Biochemist: The target is the Ig-like C1-type domain of mouse Selection and upkeep of intraepithelial T-cells protein 6.

Target sequence: ATSSDIQILMHPPNSTGVRLECHSGGWFPQPHMEWRDSKGEYIPATSKSHSQDENEFFNMTMDLFIKSNSYWSAACYIQNFVTHQEESIS

Starting minibinder: SEEMRRAREQAERNFREALRRLEEMRKAAGGKESEEDYSVTHRMSALSAQIFIDLVQEYLRKQQ

In silico complex, binder last:
């Protein structure tokens, strides 16, 4: 099943910007996760990581540092490959 | 749509609370400014999370 729950971890903002973390857990198999701008284009993450605990579920984490003078917006995208099999459920 | 309205309200509430809590943590830490020392997290829908991030970026631009 697709997961719509995302946890945003926000660090204290400062004069240079803010560090954000996008966390999402309970995925299987490992989902695709990336930052995208408002045009839907890929934004390189500061870092990405995952853990696979419990019953093989993936917990994804992705960081981005947003500079105070940024002109683009960012969105955390995560996609579950399993949900693309609509016709197999009929 | 009602879902968009709810997502926006959740994101705005969470963002305001995040700023308030981070300020309180800064005061409790004696005014030290280190992003590694403390942070706040909110669980929200993907739609709300996107709006939350937009709010963060607007906030940063306004602090210039």
């Amino acid at each position: 099943a697709t997961s719509s729950d995302i946890q945003i971890l926000m660090h204290p903002p400062n004069s240079t910007g803010v560090r954000l973390e996008c966390h999402s857990g309970g995925w299987f198999p490992q989902p695709h996760m990336e930052w995208r701008d408002s045009k839907g284009e890929y934004i390189p993450a500061t870092s990405k990581s995952h853990s696979q605990d419990e019953n093989e579920f993936f917990n994804m984490t992705m960081d981005l540092f947003i500079k105070s003078n940024s002109y683009w917006s960012a969105a955390c995208y995560i996609q579950n490959f399993v949900t693309h099999q609509e016709e197999s459920i009929s | 749509s009602e879902e968009m309205r709810r997502a926006r309200e959740q994101a705005e509430r969470n963002f305001r609370e995040a700023l308030r809590r981070l300020e309180e943590m800064r005061k409790a830490a004696g005014g030290k400014e280190s992003e590694e020392d403390y942070s706040v997290t909110h669980r929200m829908s993907a739609l709300s999370a996107q709006i939350f991030i937009d709010l963060v970026q607007e906030y940063l631009r306004k602090q210039q």

Structural biologist: Every complex we discuss is a computed model, so the binding outcomes are predictions too, not measurements.

Biochemist: What happens with R6E, I53F and R61E together?

Structural biologist: On the binder, R6 has no steady target contact. In helix 2, I53 rests against target L20, W35 and A74, while R61 grazes target S68 and S70. The candidate is a poorer predicted binder and is dropped. F53 adds target I8 and C76, and E61 meets target Y71. The ring may crowd this hydrophobic patch, but either charge reversal could also be responsible.

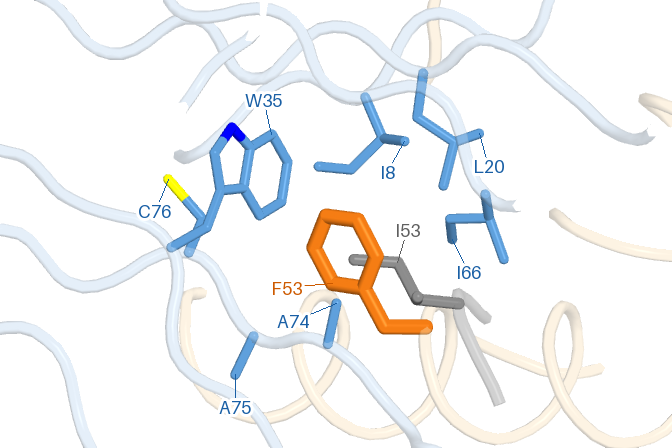
I53F near target L20, W35 and A74, with the old side chain gray, the new one orange and target residues blue. The close-ups each come from a single predicted structure, whose polar contacts are dashed; some don't hold up in repeat predictions, and the text doesn't count them.

Biochemist: And Q50Y?

Structural biologist: Binder Q50, in helix 2, lies against target A75. Predicted affinity is far lower, so the parent stays. The complex cannot be modelled reliably, which makes a clash from the bulky ring only a guess.

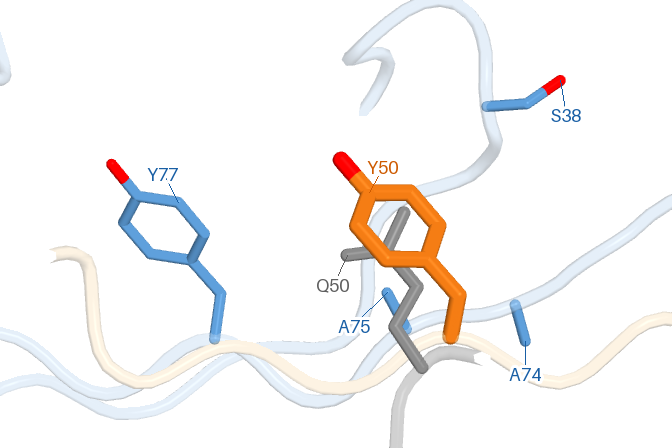
Q50Y with target S38, A74, A75 and Y77.

Biochemist: What about E36D?

Structural biologist: Binder E36 is a loop residue without lasting target contact. Predicted affinity is essentially unchanged, and the parent stands. The shorter D36 finds no partner either. Neighboring D37 gains a salt bridge to target R19, perhaps offset by hydrogen bonds lost elsewhere.

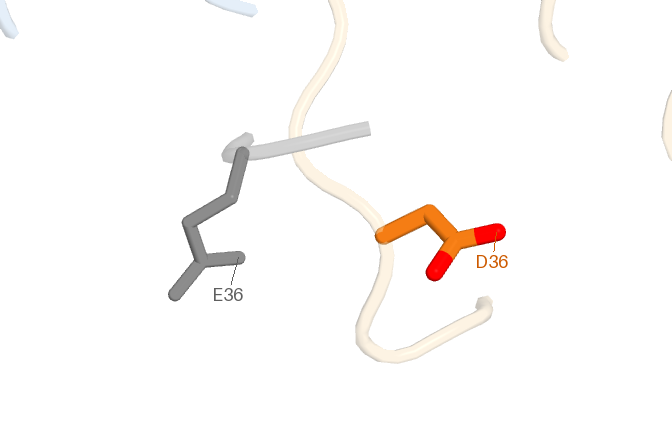
E36D, with the old binder laid onto the new pose and no target residue near enough to draw.

Biochemist: How do S34P, S39G and Q50E fare?

Structural biologist: In the binder's loop, S34 has no steady partner and S39 touches target L9 and H11; binder Q50 contacts target A75. This candidate is a better predicted binder and becomes the parent. P34 stays uninvolved, G39 only brushes the target, and E50 keeps the same partner. The contacts don't explain the gain. Proline restricts a backbone and glycine frees it, so loop shape may matter, but no single change can be credited.

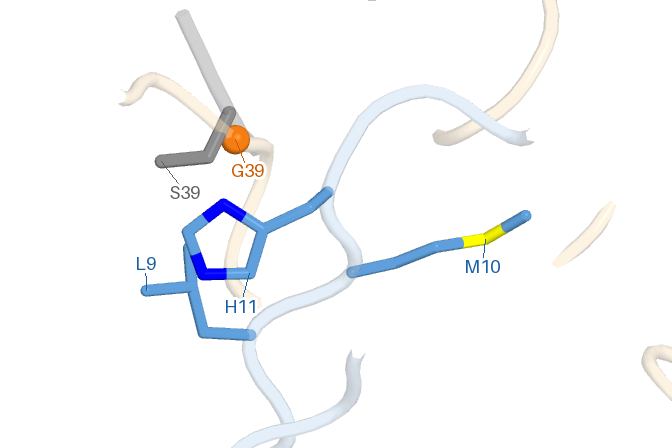
S39G beside target L9, M10 and H11.

Biochemist: What do G39S, A46P and I53V do?

Structural biologist: Binder G39 skims target L9 through H11, A46 in helix 2 grazes target I6, and I53 sits on the hydrophobic patch. Predicted affinity is about level, so none is kept. S39 makes a backbone hydrogen bond with target M10 while binder V40 loses its own. P46 settles against target I6, but the smaller V53 hardly reaches the patch. Gains and losses may cancel.

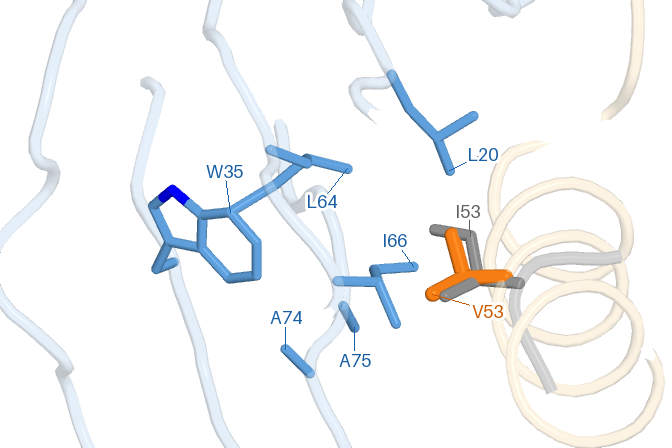
I53V among target L20, W35, L64, I66 and A74.

Biochemist: And G39Y alone?

Structural biologist: A large ring replaces the glycine that skims target L9 through H11. It is expected to leave affinity much the same, and G39 stays. Again the backbone bond to target M10 passes from binder position 40 to 39, which looks like an exchange with little net benefit.

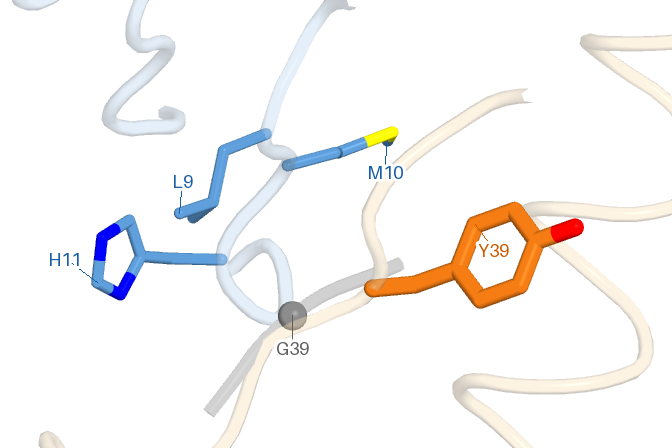
G39Y alongside target L9, M10 and H11.

Biochemist: What comes of A18W?

Structural biologist: Binder A18, in helix 1, lightly touches target M10. The change is expected to reduce affinity sharply and is discarded. No trustworthy binding arrangement emerges, so I can only suggest that tryptophan is too big for the space.

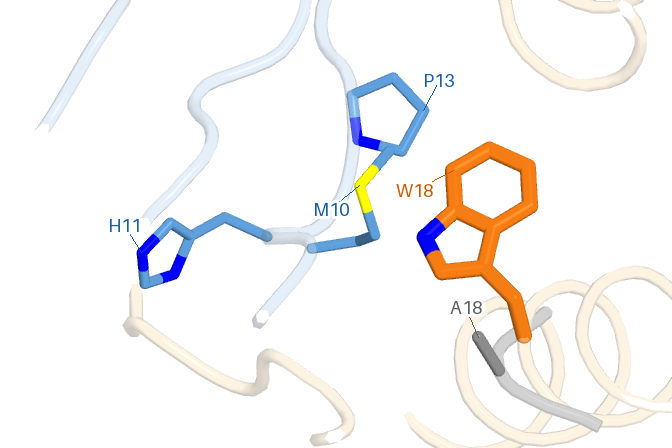
A18W with target M10, H11 and P13.

Biochemist: How about T41M?

Structural biologist: T41, on the binder's strand, hydrogen-bonds to the backbone of target I8 and leans on target L9. Predicted affinity is higher, making this the parent. M41 gives up that bond but spans target Q7, L9 and H23. Its longer, flexible side chain probably covers the target's sheet better.

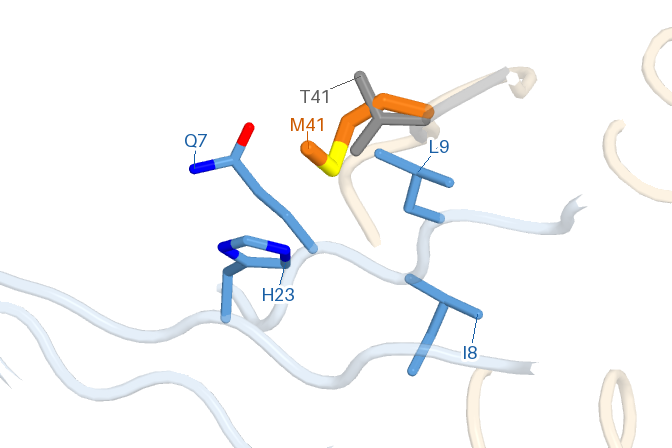
T41M with target Q7, I8, L9 and H23.

Biochemist: And G39M on that parent?

Structural biologist: Binder G39 still just brushes target L9 through H11. The candidate is a far poorer predicted binder, so glycine remains. M39 contacts target L9, binder F15 and L22 lose target M10, and binder E36 approaches the like-charged target E21. That rearrangement may be the cost. Size alone cannot explain it, since tyrosine is tolerated, albeit in a parent lacking M41.

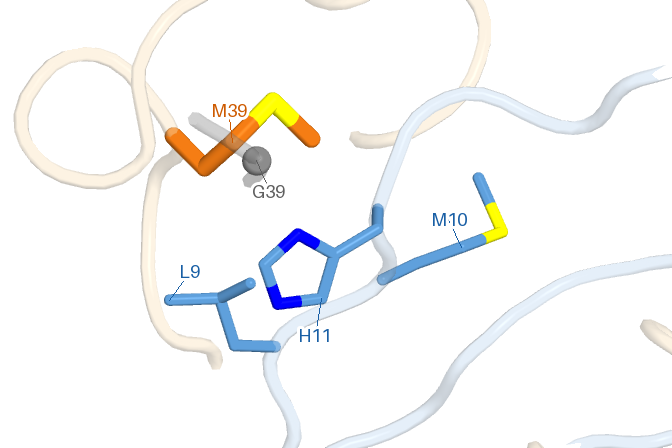
G39M next to target L9, M10 and H11.

Biochemist: What does Q57I do?

Structural biologist: Binder Q57, in helix 2, touches target I66 and hydrogen-bonds to target S70 and the W72 backbone. The change is expected to enhance affinity slightly and is carried forward. I57 lies against target I66, W72 and S73, and binder M41 picks up target I8. Nonpolar packing seems to just outweigh the lost hydrogen bonds.

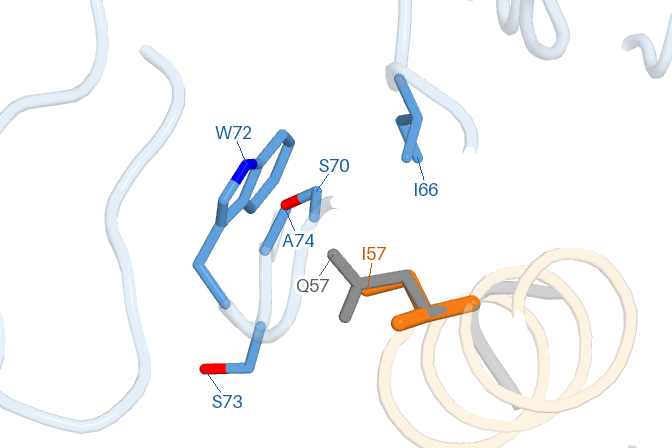
Q57I near target I66, S70, W72 and S73.

Biochemist: What about H42F, A46P and D54R?

Structural biologist: On the binder's strand, H42 pairs its backbone with target I8. In helix 2, A46 grazes target S4 and D54 grazes target S73. Together the changes give a better predicted binder, the new parent. F42 keeps the backbone bond, P46 meets target I89, and R54 only skims target S38 and S73. Proline may add packing and steady the helix's start, but it also appears in an earlier neutral combination, and its share isn't isolated.

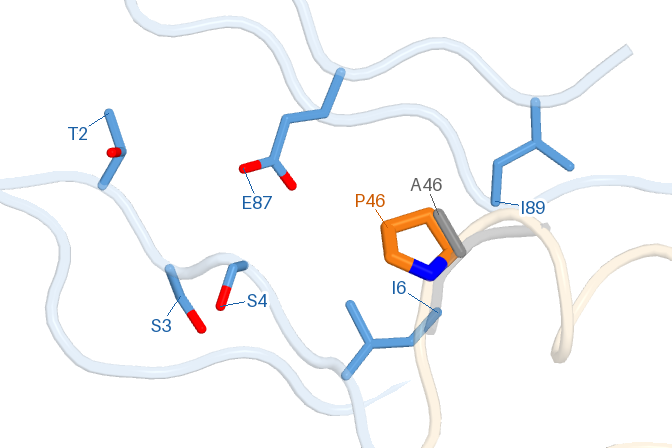
A46P with target S4, I6, E87 and I89.

Biochemist: How do V40F, I53L and L60K turn out?

Structural biologist: Binder V40 pairs its backbone with target M10, and I53 contacts target L20, W35 and A74. L60, late in helix 2, covers target G17, V18, I66 and S68. Predicted affinity is much lower, and the parent is retained. F40 preserves the pairing, L53 trades target W35 and A74 for I8 and S90, and K60 hydrogen-bonds to target N14 and S68 but loses I66. A poorer fit at 53 or a charge on nonpolar surface could be responsible, though the three changes can't be separated.

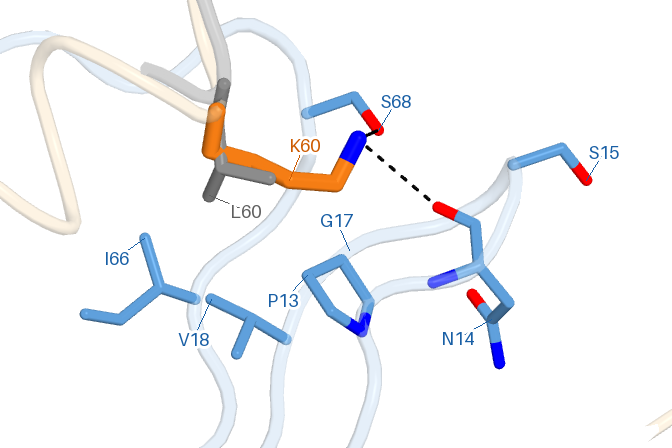
L60K among target P13, N14, V18, I66 and S68.

Biochemist: And P46Q?

Structural biologist: Binder P46 rests on target I89. Predicted affinity hardly moves, so proline stays. Q46 hydrogen-bonds to the backbones of target S4, E87 and S88 and touches target I6. Those bonds may merely repay the cost of displacing water and immobilizing a flexible side chain.

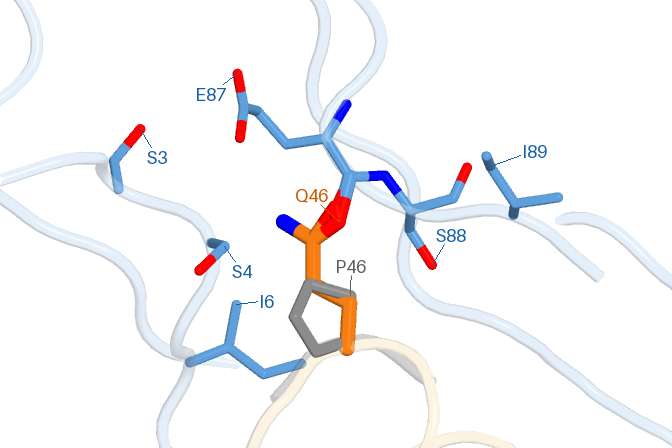
P46Q near target S4, I6, E87, S88 and I89.

Biochemist: What happens with V40I?

Structural biologist: V40, on the binder's strand, binds target M10 through its backbone. The candidate is a comparable predicted binder and isn't adopted. I40 makes the same bond, so the added carbon probably contributes little, while contacts elsewhere are both gained and lost.

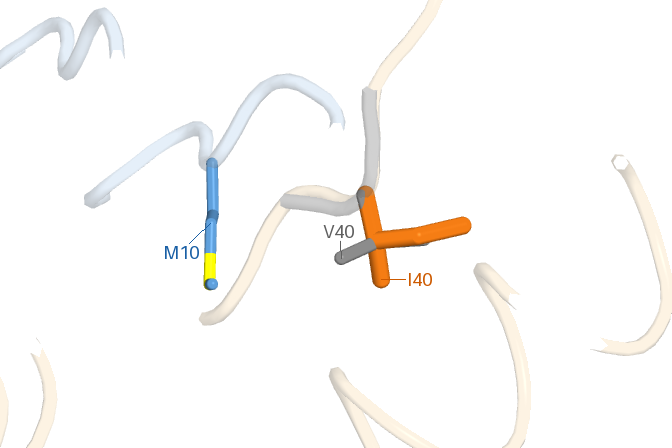
V40I beside target M10.

Biochemist: Which design is best overall?

Structural biologist: The one carrying S34P, S39G, T41M, H42F, A46P, Q50E, D54R and Q57I. It is a far better predicted binder than the start, and its interface is modelled with confidence.

Final sequence: SEEMRRAREQAERNFREALRRLEEMRKAAGGKEPEEDYGVMFRMSPLSAEIFIRLVIEYLRKQQ

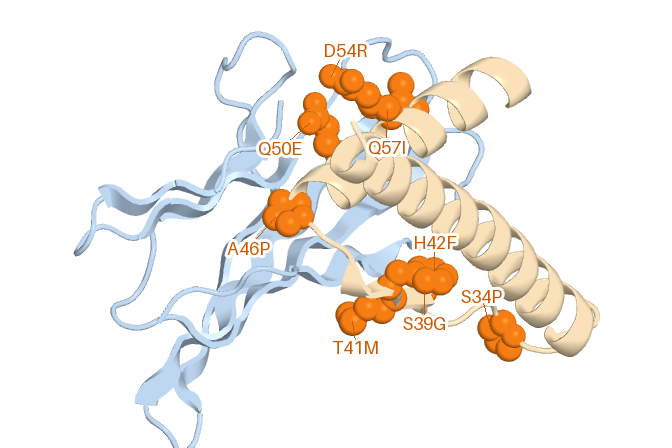
The whole final complex, with the target pale blue, the binder pale orange and side chains that differ from the start as orange spheres.

Biochemist: So what does this target want from a binder?

Structural biologist: The predictions favor a strand whose positions 40, 42 and 44 pair their backbones with target M10, I8 and I6. Methionine at 41, reaching across target Q7, L9 and H23, is the clearest single gain. Nearby, binder L22 and Y38 cover target M10 through P12, and binder D37 forms a salt bridge with target R19.

They also favor a nonpolar face on helix 2: A49 and F52 over target I8, I53 against target L20, W35 and A74, and I57 and L60 around target I66. Binder position 46 accepts proline or glutamine, and 40 accepts valine or isoleucine.

On the binder, they argue against tryptophan at 18, tyrosine at 50 and methionine at 39. Replacing I53 or putting a charge at 60 also looks risky, though that evidence comes only from combined changes. Extra hydrogen bonds alone don't reliably raise predicted affinity.